Designing a helical minibinder for UPF0235 protein A2078_10635

The site on the bacterial UPF0235 protein A2078_10635 posed a problem of mixed chemistry. Its strands displayed nonpolar side chains among hydroxyl groups and positive charges, and its loops added acidic and other polar groups. A binder had to cover this surface while compensating the polar groups for the water it displaced.

Target sequence: MNRQKSKTADTCTLSVRIQPRASKNEISVMEDGGLKIRLTAPPVDGAANEALIRFLADTFSVTRSQVEIVSGHTSKNKIVRIEGISNGQVEEMLNRVPGRAKKLSHR

Starting binder, 87 residues: SRLRRFVGSLSPEEYRLFRNLAVAALNPADLRERMRALIPSEKRVFERLARKVGRRGAMRLIREMGREIGAGNRREDAEEEAEEGAQ

Here is the predicted structure of the unmutated complex.
């Protein structure tokens, strides 16, 4: 377990819709406030789920063990719980990308 | 509409759980999975939703919101696929 996580006891729960086999890994905010996550991984459940966990861990600077899919393991629509960060912090990160179309990209 | 009025009455915390459940409701098995995964703080928030419109009313509105989310997802996916195909 990452010892730095003990500084924040909060959890964040995200409603995500994945799009596998995309040209790049990318996060954007949908009209209703949910997250669209494009993943380069193939649409095989295990591969897409692993890619989602890695992407979210990298995006929000937490470890992979802090990220858990709590619903939708075999669906494009998933609920993910992240320990060590609050919903408010996630919202601020996504809203503070100035001039962007509400997207964060990883290379 | 009844859904819009209900949503307008929700705190940010209540809305987040409501939307989580609505997304899960796109698939009944996913909704069952999500309900089993509720932690104590989420259970308390769900009780507040249920006090507003009854438990059965809350579940009905959750499913109704899920239908709207599903329709919106189909539109957004089509728009993004057209853009990706152009690149």
């Amino acid at each position: 377990m990452n010892r730095q996580k003990s500084k924040t006891a909060d959890t964040c729960t995200l409603s995500v819709r994945i799009q596998p086999r995309a040209s790049k890994n990318e996060i954007s905010v949908m009209e209703d406030g949910g997250l669209k996550i494009r993943l380069t991984a193939p649409p095989v459940d295990g591969a897409a789920n692993e890619a989602l966990i890695r992407f979210l861990a990298d995006t929000f600077s937490v470890t992979r063990s802090q990220v858990e899919i709590v619903s939708g393991h075999t669906s494009k629509n998933k609920i993910v719980r992240i320990e060590g960060i609050s919903n408010g912090q996630v919202e601020e990160m996504l809203n503070r990308v100035p001039g962007r179309a509400k997207k964060l990209s990883h290379r | 509409s009844r859904l819009r009025r209900f949503v307008g009455s929700l705190s940010p915390e209540e809305y987040r759980l409501f939307r989580n459940l609505a997304v899960a409701a796109l698939n009944p098995a996913d909704l069952r999975e999500r309900m089993r995964a509720l932690i104590p703080s989420e259970k308390r928030v769900f009780e507040r939703l249920a006090r507003k419109v009854g438990r059965r009313g809350a579940m009905r509105l959750i499913r109704e919101m899920g239908r709207e989310i599903g329709a919106g997802n189909r539109r957004e996916d089509a728009e993004e696929e057209a853009e990706e195909g152009a690149q």

No experiment underlies these structures or binding outcomes; all were predicted by computation. Each variant was made from, and compared with, the best design so far, called the incumbent. Residues belong to the binder unless assigned to the target.

1. R19W+I39S replaced an arginine that lay against target D32, forming a salt bridge and a backbone hydrogen bond, and a loop isoleucine that grazed target T11 and R81. Predicted affinity fell sharply, and no reliable complex emerged. The bulky indole may have failed to reproduce the polar link to target D32, although I39S could also have contributed.

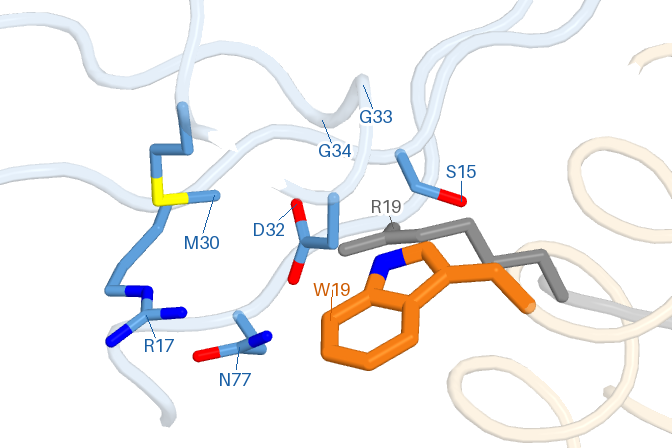
R19W is shown with the old side chain in gray, the new in orange, and target residues including S15, D32 and G34 in blue. Here and below, any dashes link polar atoms that lie close in one sampled model; only those that persist from model to model count as bonds in the text.

2. In N73G+E80F, the old asparagine had rested on target R17 and hydrogen-bonded to target N77, while the glutamate had paired with target K36. Predicted affinity was essentially unchanged, so the incumbent stayed. The binder shifted, the G73 backbone bonded to target R17, and F80 met target Q19. The new contacts may have roughly repaid those lost.

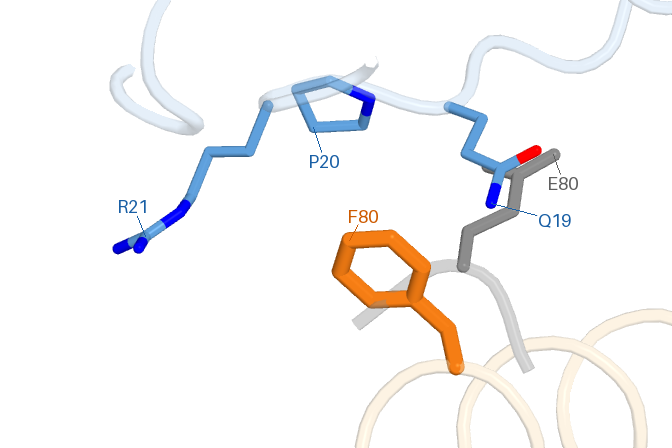
E80F is shown near target Q19, P20 and R21, with the old binder overlaid on the new pose.

3. D30L+E33N removed two acids from helix 3. D30 had hydrogen-bonded to target S71 and S75, and E33 to target H73 and the backbone of target G72. The pair was predicted to diminish binding greatly. The binder could not be placed with confidence, suggesting that this polar target loop needed one or both carboxylates as acceptors.

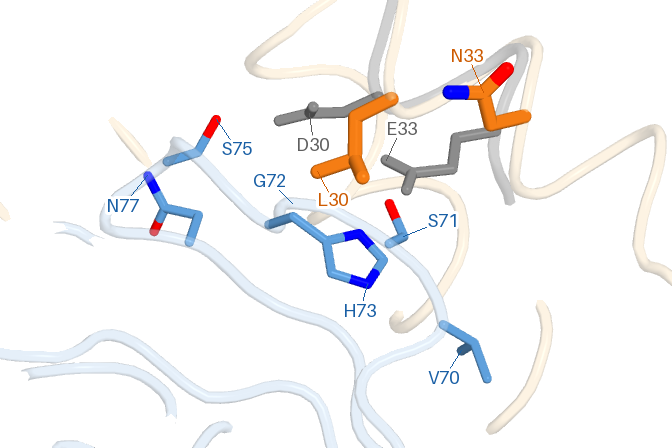
D30L+E33N is overlaid on the earlier pose beside target S71, G72, H73 and S75.

4. N20H+D77E altered an asparagine that bonded to target S15 and touched target I79, and an aspartate that formed salt bridges with target R17 and K76. Predicted affinity fell, and the binding geometry became uncertain. Since D77E preserved the charge, the size or shape of either replacement was a likelier cause.

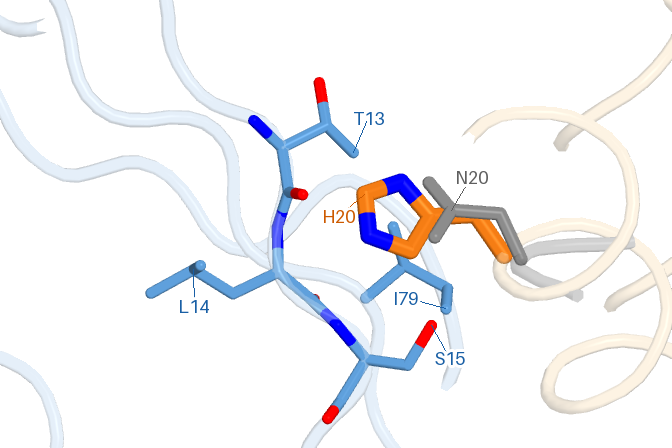
N20H is overlaid on the earlier pose near target T13, S15 and I79.

5. D30H+I69N changed the aspartate bonded to target S71 and S75, along with a helix 5 isoleucine that only brushed target D32. A large fall in predicted affinity followed, with no dependable pose. Histidine may have suited the target serines poorly, or asparagine may have disturbed the binder's own helix.

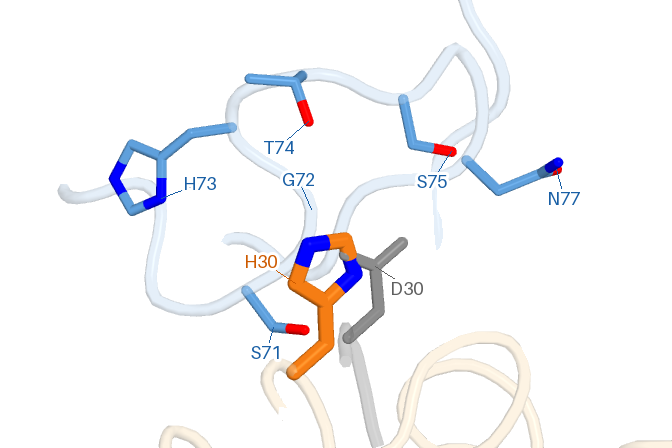
D30H appears beside target S71, G72 and S75.

6. N20F+I69L put a phenyl ring in place of the amide bonded to target S15, and an isomer in place of the isoleucine near target D32. The variant was predicted to diminish binding severely, and its contacts could not be assigned. Phenylalanine added bulk without a hydrogen-bonding group, making it the more plausible cause, though it was not tested alone.

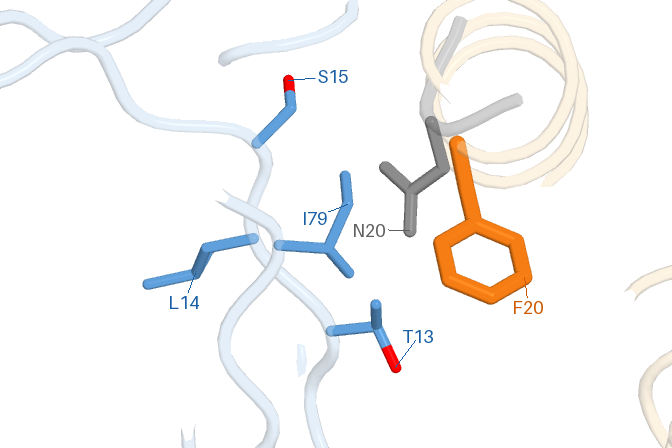
N20F is drawn with target T13, L14, S15 and I79.

7. D30S+N73W shortened the partner of target S75 and enlarged the residue that touched target R17 and N77. Predicted affinity fell, and no clear docking arrangement remained. Serine could still form hydrogen bonds but perhaps lacked the reach or charge of aspartate; tryptophan might also have crowded the site.

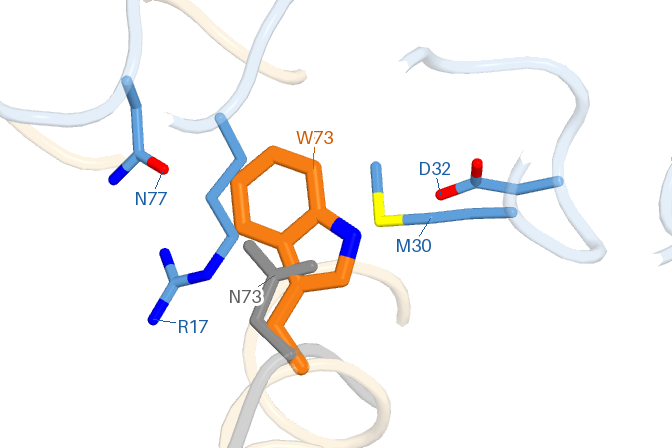
N73W is shown among target R17, M30, D32 and N77.

8. Y15R+E42A replaced a tyrosine bonded to the backbone of target D32 and a helix 4 glutamate paired with target R81. These edits were predicted to diminish binding. No trustworthy complex was available to show why, but alanine could not sustain the salt bridge, which may have mattered.

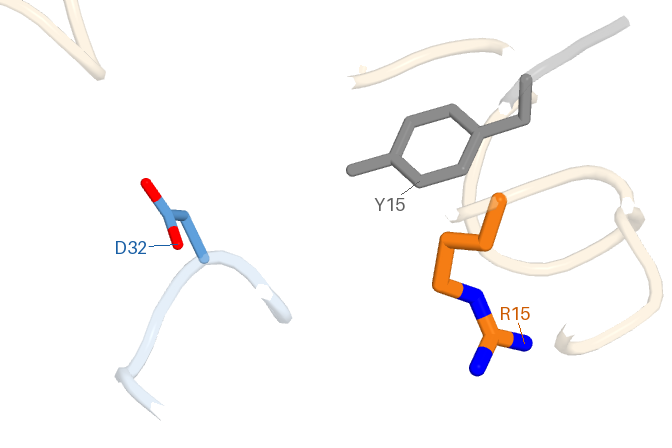
Y15R appears next to target D32.

9. D77F+E84L made two helix 5 acids nonpolar. D77 had paired with target R17 and K76, whereas E84 had no lasting partner. Predicted affinity fell steeply, leaving the pose unresolved. Depriving two basic target residues of their countercharge was the simplest inference.

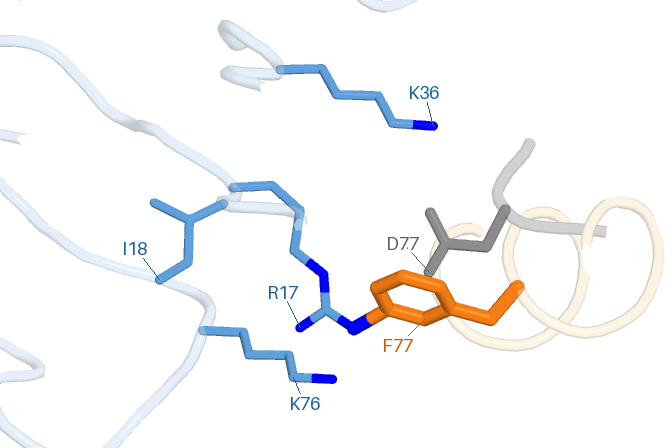
D77F is drawn with target R17, K36 and K76.

10. R19L+N20Y changed neighbors on helix 2 that had bonded to target D32 and S15, respectively. The combination was predicted to diminish binding markedly and yielded no credible pose. Leucine offered target D32 no polar group, and tyrosine was possibly too large for position 20.

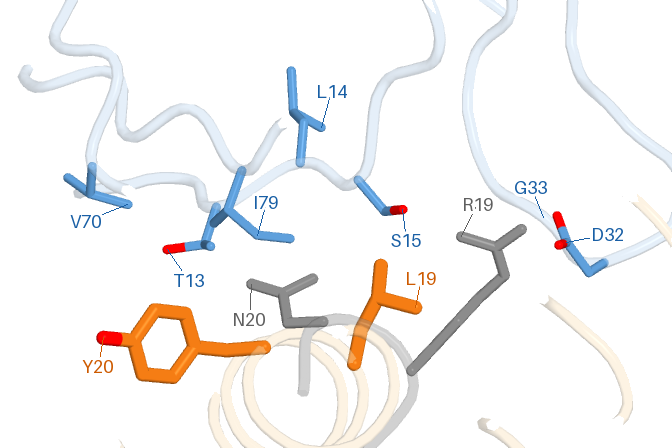
R19L+N20Y is shown facing target T13, S15, D32 and I79.

11. E13D+L26I shortened an acid with no persistent target contact and reshaped a leucine that rested on target N77. Predicted affinity rose, and this variant became the incumbent. I26 still touched target N77 and D13 still lacked a partner, so the contacts did not explain the gain.

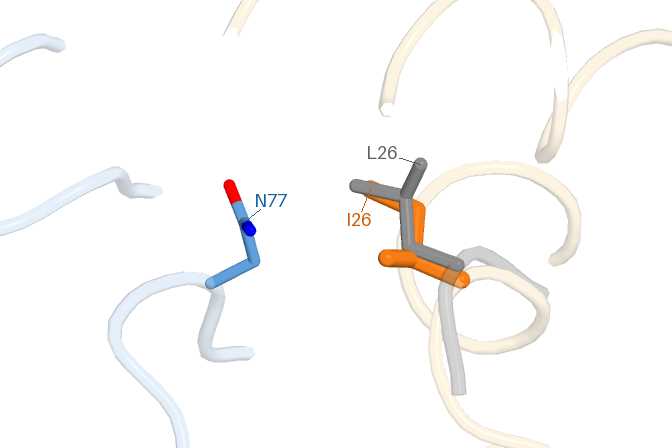
L26I appears beside target N77.

12. R16H+I26H introduced histidines where arginine had leaned on target N87 and isoleucine on target N77. Predicted affinity fell far below the incumbent's. H16 kept its contact, but H26 did not, and the binder shifted. Although Y15 and R19 gained hydrogen bonds, N20 lost its bond to target S15 and D30 its bond to target S75, apparently a poor exchange.

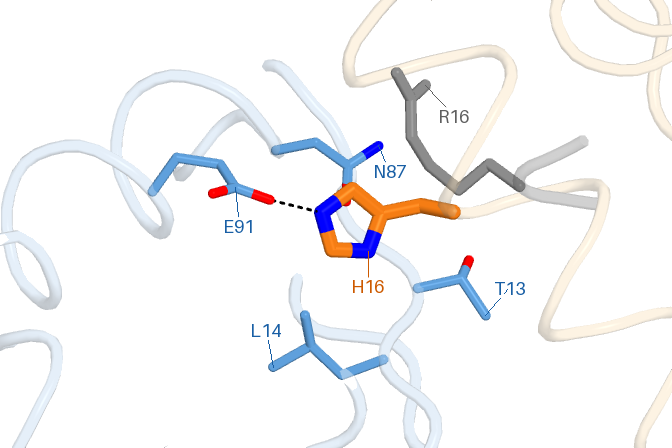
R16H is drawn with target T13, L14, N87 and E91.

13. E33D+E84I trimmed the glutamate that lay across target V70 and S71 and bonded to target G72 and H73, and also replaced the unpartnered E84. The edits were predicted to diminish binding greatly. D33 only grazed target V70, I84 found no partner, and D30 lost hold of target G72 and S75. Position 33 had kept its charge, so reach probably mattered there.

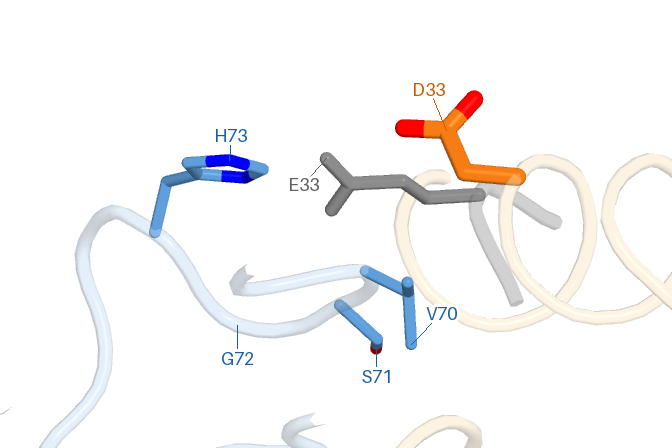
E33D is shown alongside target V70, S71, G72 and H73.

14. V23T+D30G placed a hydroxyl where valine had touched target S15 and I79, and removed the side chain of the aspartate at target G72 and S75. Predicted affinity fell heavily, with no well-defined complex. Threonine may have been too polar beside target I79, while glycine gave up the carboxylate and could have loosened helix 3.

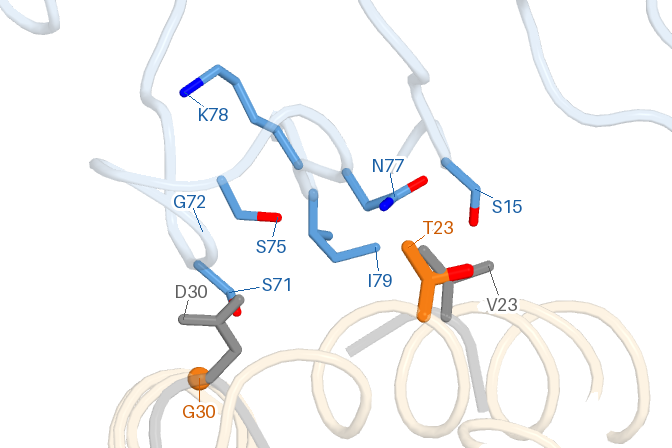
V23T+D30G appears with target S15, G72, S75 and I79.

15. E33P+D77Q replaced the glutamate spanning target V70 to H73 and the aspartate paired with target R17 and K76. The result was a large fall in predicted affinity. Q77 retained both partners through hydrogen bonds instead of salt bridges, but P33 made no lasting contact and D30 lost target G72 and S75. Proline may have distorted helix 3, and gains elsewhere, including a salt bridge from E80 to target R17, did not compensate.

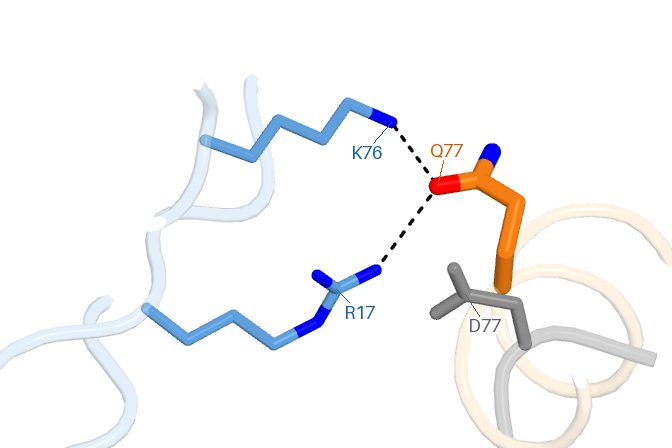
D77Q is drawn with target R17 and K76.

16. R19Y+G66A exchanged the arginine paired with target D32 for tyrosine and added a methyl group to a helix 5 glycine with no regular target contact. The variant was predicted to boost binding and became the incumbent. Y19 lay against target S15, D32 and G34 and hydrogen-bonded to that aspartate. Tyrosine seemed to combine packing with a well-placed donor, as tryptophan and leucine perhaps could not. Alanine may also have steadied its helix, so credit could not be divided.

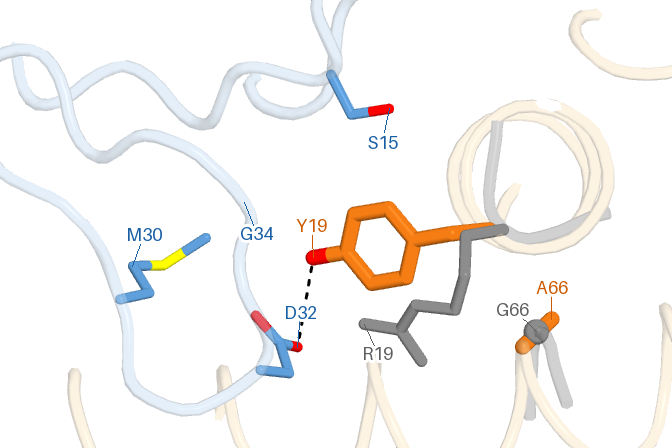
R19Y+G66A is shown with target S15, M30, D32 and G34.

17. R34F+A50V replaced an arginine that touched target V70, S71 and I79 close to the like charge of target R81, and a helix 4 alanine without a stable target contact. Predicted affinity rose greatly, and both edits entered the incumbent. F34 covered target T13, V70 and I79, while V50 remained unpartnered. Elsewhere, N20 gained a bond to the backbone of target T13, the D30 backbone bonded to target S71, and I39 settled on target R81, although N20 left target I79 and N73 lost its bond to target N77. Trading repulsion for nonpolar packing was the likely benefit, but V50 might have helped within the binder.

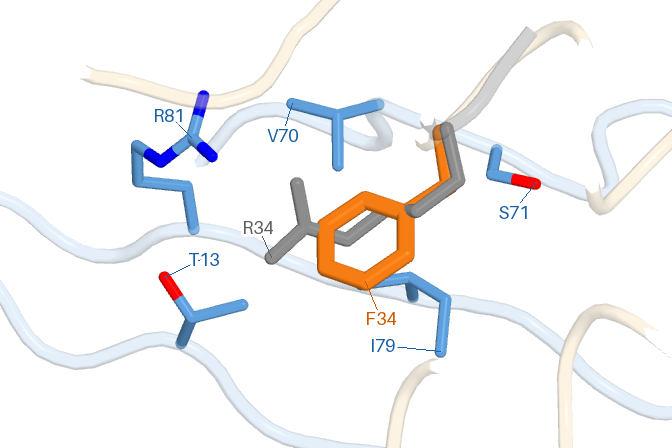
R34F appears among target T13, V70, I79 and R81.

18. Y15W+A24Y enlarged a tyrosine that skimmed target D32 and an alanine seated on target I79. The pair was predicted to diminish binding sharply and was not kept. W15 reached target G33 and Y24 still touched target I79, but the binder moved. P12, D13 and R16 gained contacts, while V23 lost target N77 and D30 lost target S71 and G72. The added bulk may have levered the binder away from that loop.

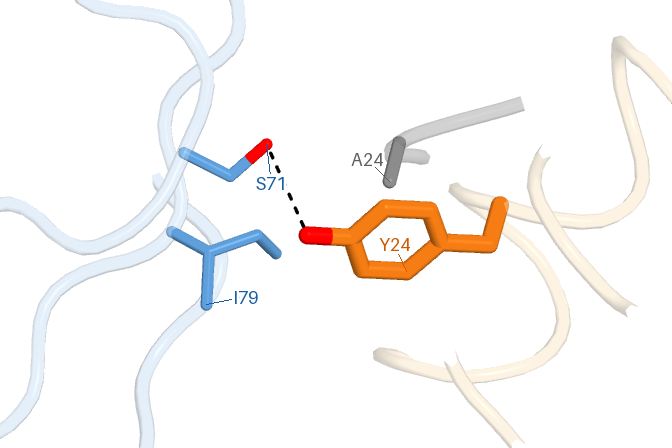
A24Y is drawn beside target S71 and I79.

The best design was variant 17, which carried E13D+R19Y+L26I+R34F+A50V+G66A. Its predicted affinity was far above that of the starting binder, and its interface was modelled with confidence.

Final sequence: SRLRRFVGSLSPDEYRLFYNLAVAAINPADLREFMRALIPSEKRVFERLVRKVGRRGAMRLIREMAREIGAGNRREDAEEEAEEGAQ

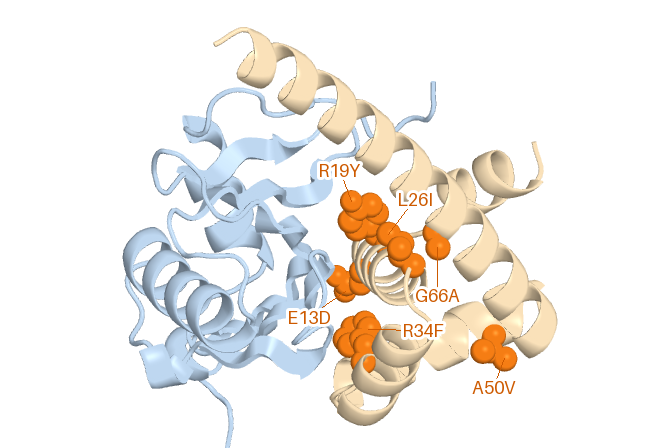
The final complex is shown with the target in pale blue, the binder in pale orange, and side chains that differ from the start as orange spheres.

The predictions favored nonpolar cover for the patch around target V70 and I79, supplied by phenylalanine at binder position 34 and the compact V23 and A24. Along helix 2, they preferred tyrosine at 19, packing and bonding at target D32, a small amide at 20 for target T13 and S15, and an aliphatic residue at 26. Acids served the flanks: D30 and the longer E33 held the target segment from S71 to S75, while E42 and D77 paired with target R81 and R17, respectively. Positions 73 and 80 tolerated at least one joint change.

The predictions disfavored replacing D30, E33 or D77, placing rings at 20, enlarging 15 and 24 together, and keeping a positive charge at 34 beside target R81. Because every variant carried two edits, these preferences for single positions remained inferences. Together they pointed to a binder that covered the nonpolar patch while keeping the surrounding hydrogen bonds in register.